A binder for this site on a bacterial gamma-glutamylcyclotransferase faced a mixed chemical surface. Its helices and loops carried small alanines and larger hydrophobic side chains alongside acids and bases. Covering nonpolar surface is generally favorable, but pulling a charged group away from water is costly unless it finds a new partner.

The target sequence was: MEDNLAEQVTIFFYGLFMDPEALEAKGLRPSRSRQAYVERFALILGARATLRPGGEGRVYGTIMRLTHAEVDQLYSEPSVAAYRPEPVLARLTDGTAELALCFNLPVAPQGPIGNPEYAAALQAVARKIGLPDEYIAEISR

The binder, a nanobody of 115 residues, began as: QLQLVESGGGLVQAGGSMRLSCAASRNTYDGVMGWHRQAPGKQRELVAKITLDVTEYADSVKGRFTISRDNTKNTVYLQMNSLKVEDTAVYYCAARSLLEAERYWGQGTQVTVSS

The predicted pose of the binder on its target:
Amino acid sequence: MEDNLAEQVTIFFYGLFMDPEALEAKGLRPSRSRQAYVERFALILGARATLRPGGEGRVYGTIMRLTHAEVDQLYSEPSVAAYRPEPVLARLTDGTAELALCFNLPVAPQGPIGNPEYAAALQAVARKIGLPDEYIAEISR
Amino acid sequence: QLQLVESGGGLVQAGGSMRLSCAASRNTYDGVMGWHRQAPGKQRELVAKITLDVTEYADSVKGRFTISRDNTKNTVYLQMNSLKVEDTAVYYCAARSLLEAERYWGQGTQVTVSS
């Protein structure tokens, strides 16, 4: 069996890594990149971004497959080393669902010293990968 | 370890043009790249920065300078037009993650604008 599924994990990305070009630039080889969303989560934007369960909101992003070694490499970088994996149910545009891991901060970032550069970059990535306009407009808030 | 190598500085007459380049040793697509300058006796100041496709400029250079990026070459450019004597400074390339405060700097390149 040549299936690499035993060596790979599905990740839901909602930040800058939802663009596979960003991962390829770091020497990773993500596969099967597909637009997805998670329901009943909020995207919290402060100095950093994270997901929190709650509300009736929807957070868009992409799911991709990476090897465990690639995931370890990606999240060993100092800028994202605080993120920890949590399971989510990622929904595809055709209505099907796939179990994925998403990486979140254990403590949500607080308030007003936000990161407007990050928010603008996230909007640019969201436009590039074709997320809904209504969602993109909400990122800047 | 990120290394930044500037090129393109030198002497130019007022009203002229010059293009600076900054080559990065690895891809910085998910970060902030930019140019700062320091004139004699002044603090280093932001000139222009680019994050993905979003650009920002100091008021003193708007309309005259353009920052751009070529991701296939890991290179950021500063096109400087309508140069003024006041643009004379050492220009530094800078890079950082969107999530970190610490910047990586190049060694700088001198731009001298003569009247």

Residues are numbered sequentially along each chain, not by an antibody convention. All structures and outcomes here were computed, with each predicted complex scored at its interface, and none was measured. The starting nanobody could not be placed reliably on the target. A script made swaps in the best design so far, called the parent.

The first variant combined T51I in CDR2 with L99T in CDR3, and it scored above the start. The binder now had a defined position, with Ile51 against the target's Glu117 and Thr99 against the target's Ala47 and Arg48. Either swap could have been responsible, and both passed into the new parent.

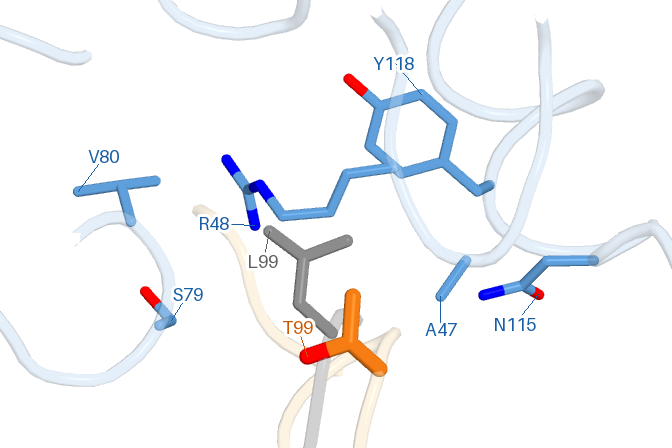
L99T near target Ala47, Arg48 and Tyr118, with the old side chain in gray, the new one in orange and target residues in blue. Here and below, any dashes link polar atoms that lie close in one sampled model; the text counts only contacts that most of the models share.

Y29F with T99V scored far below the parent. In CDR1, Tyr29 had hydrogen-bonded to target Asp19 and Lys128 while resting on Ala22, and Thr99 had met target Ala47 and Arg48. Each swap kept roughly the same shape but removed a hydroxyl, and together they left no dependable model of the complex.

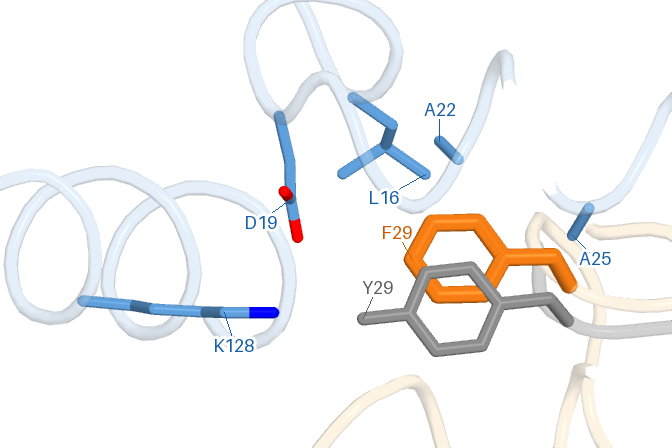
Y29F beside target Asp19, Ala22 and Lys128.

Pairing R96N with L98Q also landed far below the parent. Arg96 had formed a salt bridge with target Glu117, while Leu98 had lain against target Glu117 and Tyr118 and made a backbone hydrogen bond to Asn115. The variant found no clear placement, perhaps because two neutral amides could replace neither the charge nor the hydrophobic surface.

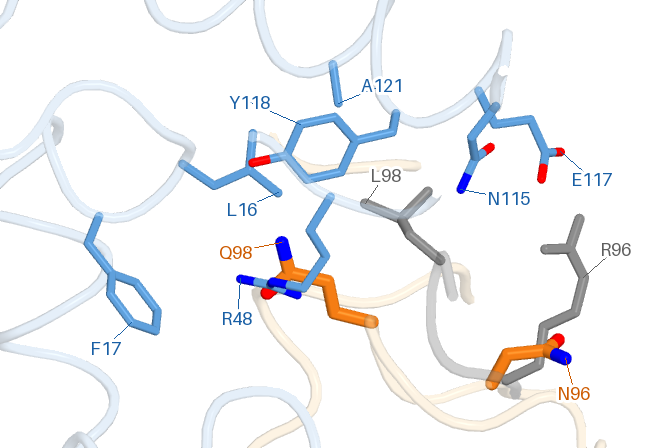
R96N and L98Q laid onto the parent's pose, near target Asn115, Glu117 and Tyr118.

Y29N, made alone, scored far below the parent. Asparagine can form hydrogen bonds, but it is much shorter than tyrosine and has no ring. It probably could not both reach target Asp19 and cover Ala22, and this single swap was enough to make the binder's position uncertain.

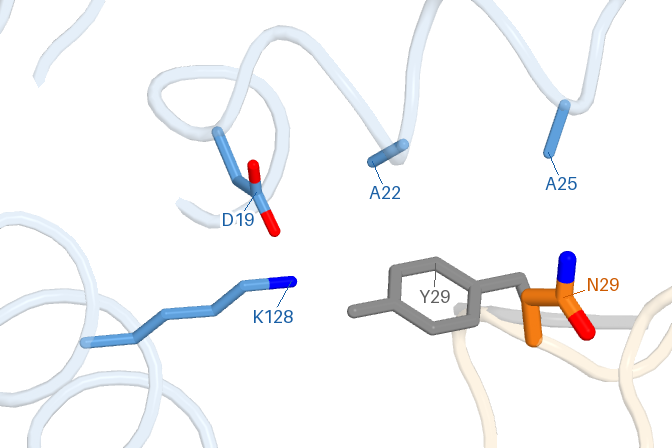
Y29N with target Asp19, Ala22, Ala25 and Lys128.

E56D scored about level with the parent and was not kept. Neither acid made a consistent contact with the target from this CDR2 position, so shortening the side chain had little to disturb.

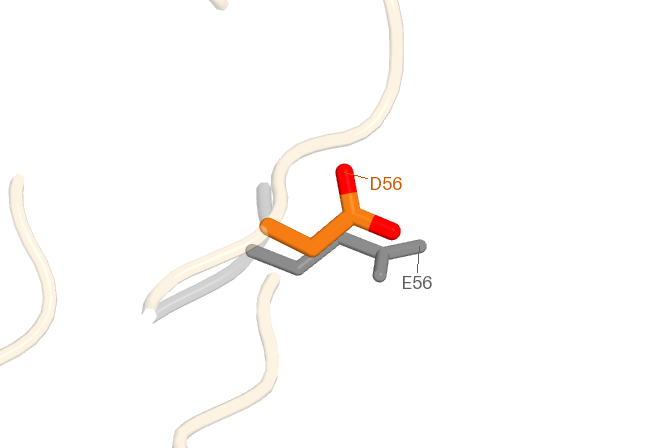
E56D, with no target residue close enough to be drawn.

With L52I, the design scored above the parent and replaced it. Leu52 in CDR2 had touched Ala121 and Val125 on a target helix. Isoleucine kept both and added Ala124, while the binder's neighboring Ile51 also reached target Ala121. Since leucine and isoleucine are isomers, the gain likely came from shape, with a branch nearer the backbone fitting these small helix residues better.

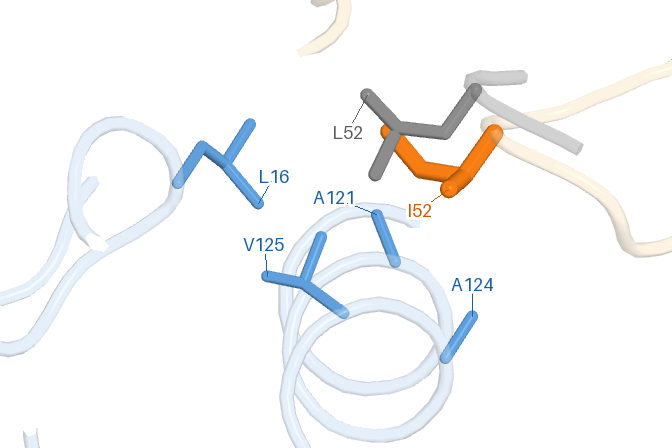
L52I against target Ala121, Ala124 and Val125.

A variant carrying R96H and E100Y in CDR3 scored below the parent. His96 made a hydrogen bond to target Glu117 where arginine had made a salt bridge. Glu100 had only grazed target Ser79, whereas Tyr100 hydrogen-bonded to target Arg48. The binder's Asn27 also left target Ala25. Histidine is shorter than arginine and usually neutral, and the new bonds may not have repaid the lost charge pair.

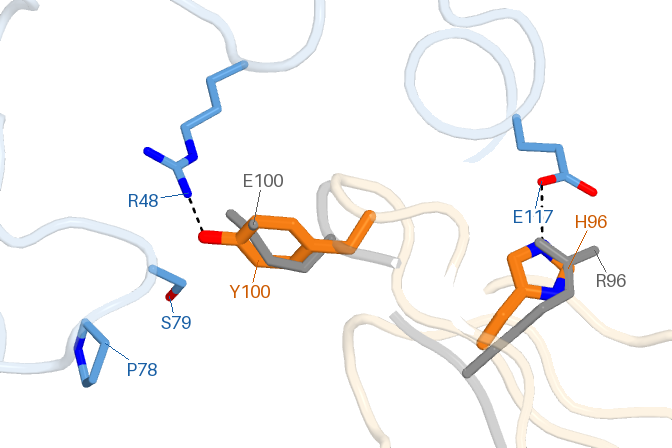
R96H and E100Y near target Arg48, Ser79 and Glu117.

Y29F together with I52L fell far below the parent, with no trustworthy placement. Restoring Leu52 made this variant identical, apart from Phe29, to an earlier parent that had docked clearly. That singled out the tyrosine hydroxyl, which presumably mattered through its hydrogen bond to target Asp19.

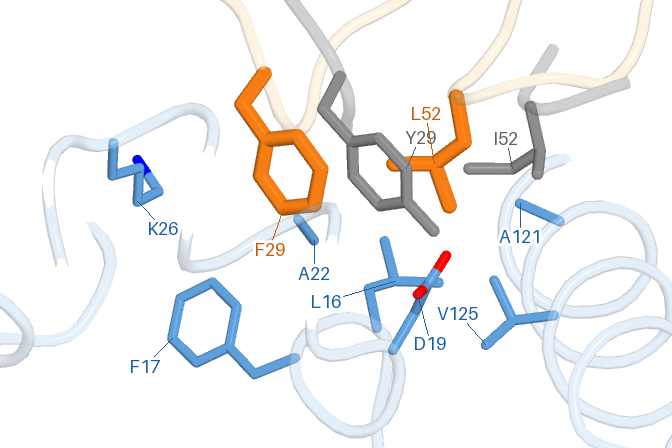
Y29F and I52L among target Asp19, Ala22, Ala121 and Val125.

When Y29F came with E100L, the variant again scored far below the parent. No convincing complex emerged. Glu100 had had little contact to lose, so the missing bond from Tyr29 to target Asp19 was the simpler explanation, although an effect of Leu100 could not be excluded.

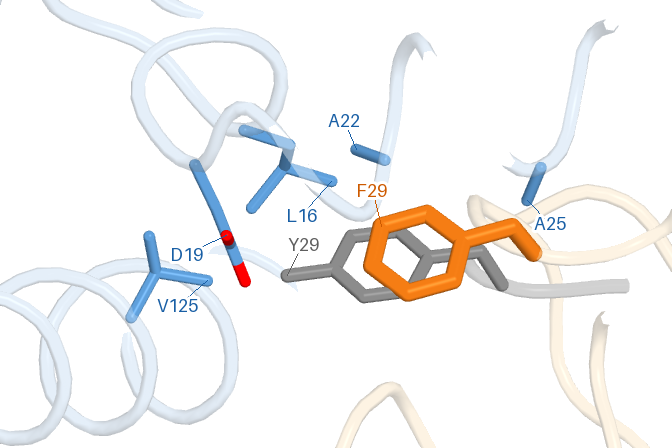
Y29F near target Leu16, Asp19 and Ala22.

D30E in CDR1 scored above the parent and was carried forward. Asp30 had merely brushed target Leu16. Glu30 settled against that leucine and formed a salt bridge with target Arg48. The charge was unchanged, so the extra methylene apparently supplied the reach to meet the arginine, along with a little more nonpolar surface.

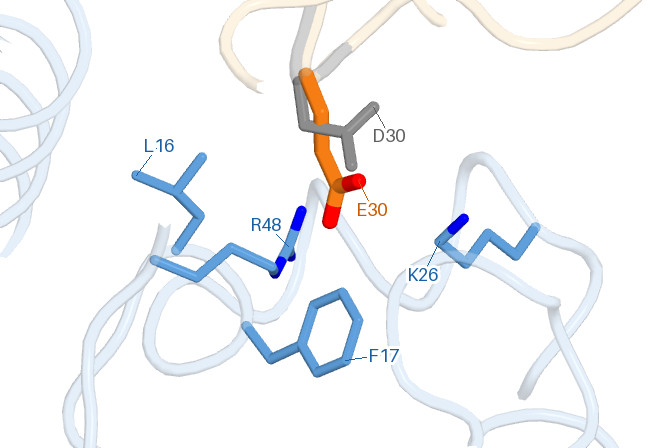
D30E with target Leu16, Phe17, Lys26 and Arg48.

K49L plus L98F scored far below the parent. Leu49 in CDR2 gave up lysine's salt bridge to target Glu117 and found no lasting contact. Phe98 touched more of the target, adding Leu16 and Tyr118, but lacked the backbone hydrogen bond to Asn115. The whole binder shifted, costing packing contacts at its Asn27, Tyr29 and Ile51. The lost charge, the bulkier ring or both may have displaced it.

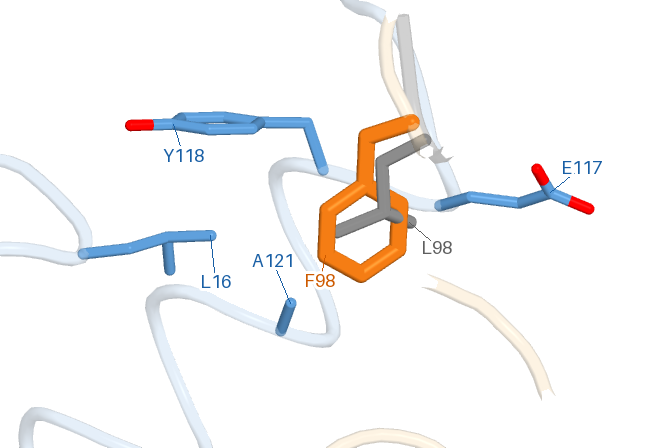
L98F among target Leu16, Glu117, Tyr118 and Ala121.

Two CDR1 swaps, Y29H and V32I, put the design far below the parent. Tyr29 had engaged target Asp19 and Ala22, while Val32 had scarcely reached target Glu117. Afterward the binder had no reliable position. Histidine's smaller polar ring was plausibly another poor substitute for tyrosine, though Ile32 may have contributed.

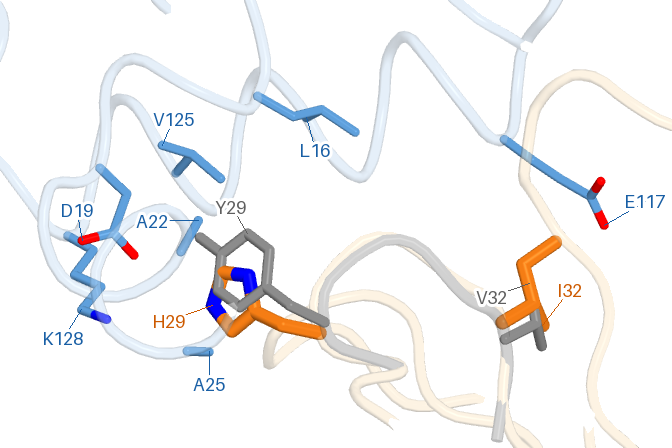
Y29H and V32I near target Asp19, Ala22 and Glu117.

D53T in CDR2 scored far below the parent. Asp53 had made only a glancing contact with target Ala124, whereas Thr53 hydrogen-bonded to target Asp19 and touched Glu21 and Ala22. However, the binder had moved, and its Tyr29 had left Asp19 for contacts with target Ala25, Lys26 and the backbone of Ala22. Threonine seemed to have gained its partners at the expense of a better arrangement.

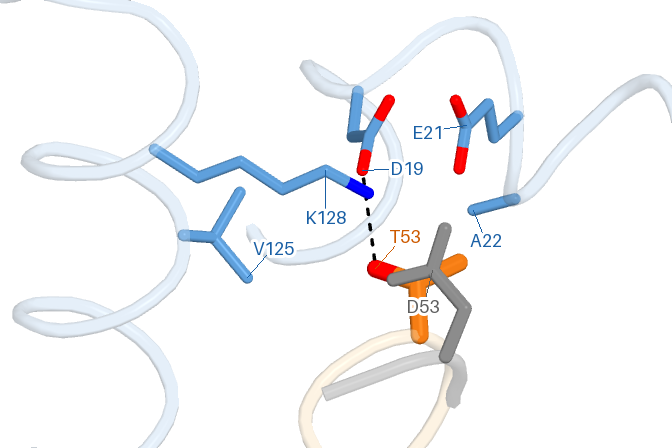
D53T, with the parent laid onto the variant's pose, near target Asp19, Glu21 and Ala22.

The combination of N27S and V54I scored above the parent, and both swaps stayed. In CDR1, Ser27 rested on target Ala25 as asparagine had. In CDR2, Val54 had hardly met target Ala124, but the larger Ile54 covered both Ala120 and Ala124. Fuller coverage of that helix was a plausible cause, although neither swap was tested alone.

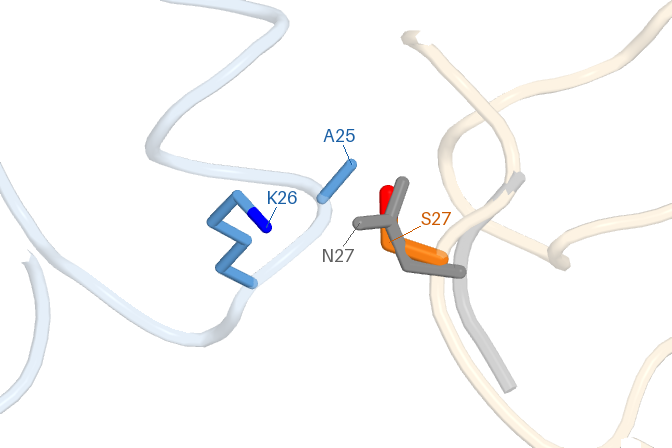
N27S beside target Ala25 and Lys26.

S27M came in below the parent. Despite its length, methionine kept only a marginal contact with target Ala25. Elsewhere, Glu30 lost touch with target Phe17, and Thr99 with target Tyr118. This spot had accepted serine and asparagine, suggesting that it suited a compact polar side chain better than a long nonpolar one.

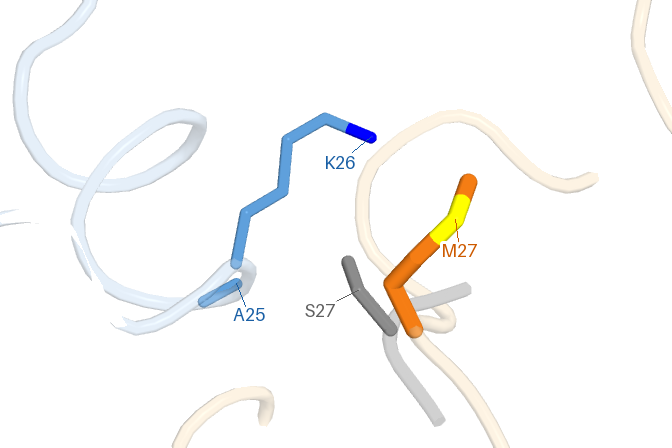
S27M beside target Ala25 and Lys26.

R96K with T99L scored far below the parent. Lys96 preserved the salt bridge to target Glu117, but the binder's Lys49 and Ile51 both lost contact with that acid. Leu99 kept target Tyr118 and let go of Arg48, while framework Asn74 gained a hydrogen bond to the backbone of target Ala25. These changes did not clearly account for so large a drop.

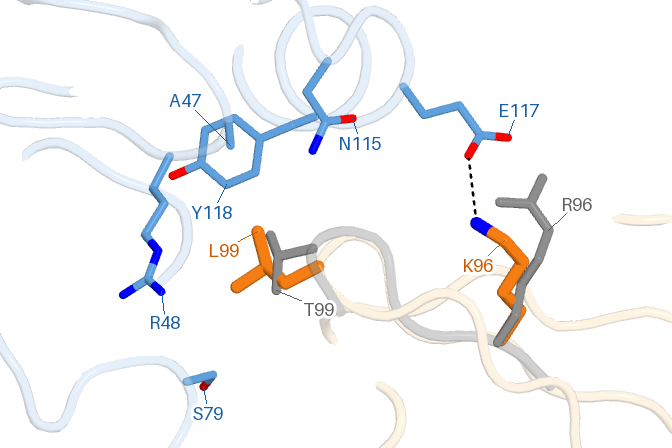
R96K and T99L near target Arg48, Glu117 and Tyr118.

I51L and T99F together scored above the parent and were adopted. Where Thr99 had touched target Arg48 and Tyr118, Phe99 also reached Ala47 and Ser79. Leu51 retained target Ala121 but left Glu117, and Asn74 bonded to the backbone of target Ala25. Two salt bridges disappeared, from Glu30 to target Lys26 and from Lys49 to target Glu117. The broad ring may have outweighed those losses by filling space that threonine and leucine could not, though its share was not isolated.

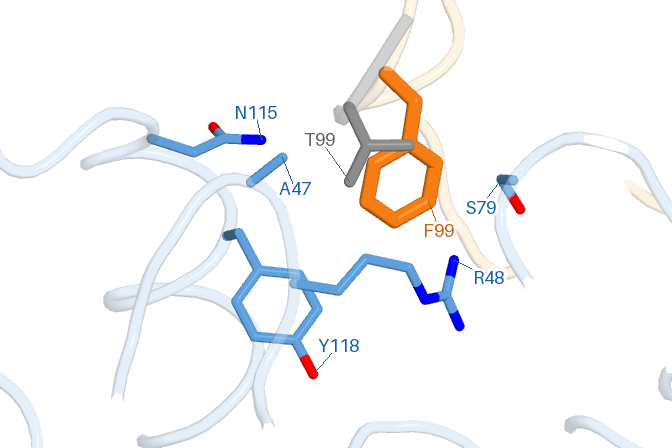
T99F among target Ala47, Arg48, Ser79 and Tyr118.

L98I scored on a par with the parent, which stayed in place. Isoleucine preserved the backbone hydrogen bond to target Asn115 and the contacts with Glu117 and Tyr118. Glu30 no longer sat near the like-charged target Glu77, but Phe99 lost target Ser79, and the two changes may have offset each other.

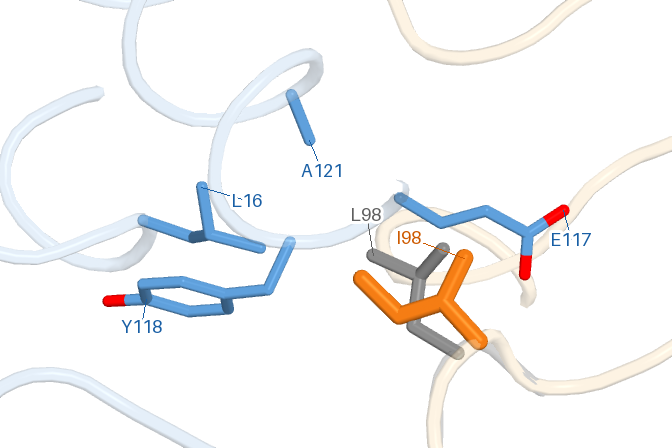
L98I near target Glu117, Tyr118 and Ala121.

The best design overall carried N27S, D30E, T51L, L52I, V54I and L99F. It scored far above the start, and its interface was predicted with confidence.

Its sequence was: QLQLVESGGGLVQAGGSMRLSCAASRSTYEGVMGWHRQAPGKQRELVAKILIDITEYADSVKGRFTISRDNTKNTVYLQMNSLKVEDTAVYYCAARSLFEAERYWGQGTQVTVSS

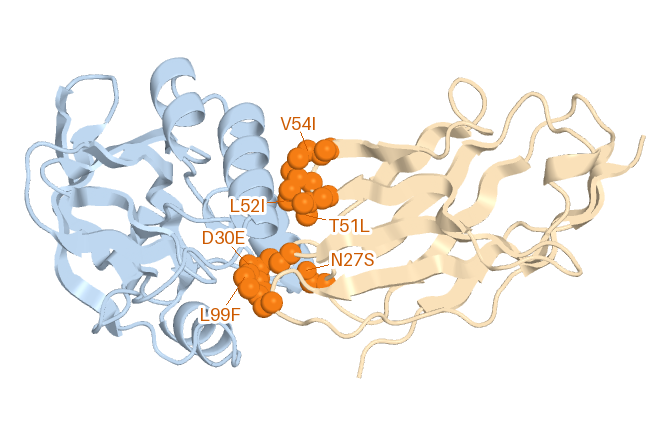
The final complex, with the target in pale blue, the binder in pale orange and side chains that differ from the start as orange spheres.

In CDR1, the predictions favored tyrosine at binder position 29, with its hydroxyl on target Asp19 and its ring over Ala22. Every variant that replaced it lost a reliable pose. Position 30 favored an acid long enough to reach target Arg48 while lying against Leu16 and Phe17, and position 27 a compact residue beside target Ala25. In CDR2, the preference was for branched hydrophobic side chains at 51, 52 and 54, covering target Ala120, Ala121, Ala124 and Val125.

In CDR3, the best models had arginine at 96 paired with target Glu117, leucine or isoleucine at 98 with a backbone bond to target Asn115, and phenylalanine at 99 against target Arg48 and Tyr118. The evidence at 96 and 99 came only from paired swaps. Framework Asn71 and Asn74 added hydrogen bonds to target Glu21 and the Ala25 backbone.

The predictions argued against methionine at 27, threonine at 53 and the pairing of Leu49 with Phe98. Extra local contacts did not help when the whole binder shifted. Once a pose was established, modelled binding improved with side chains that fitted or reached a little better while the binder stayed where it was.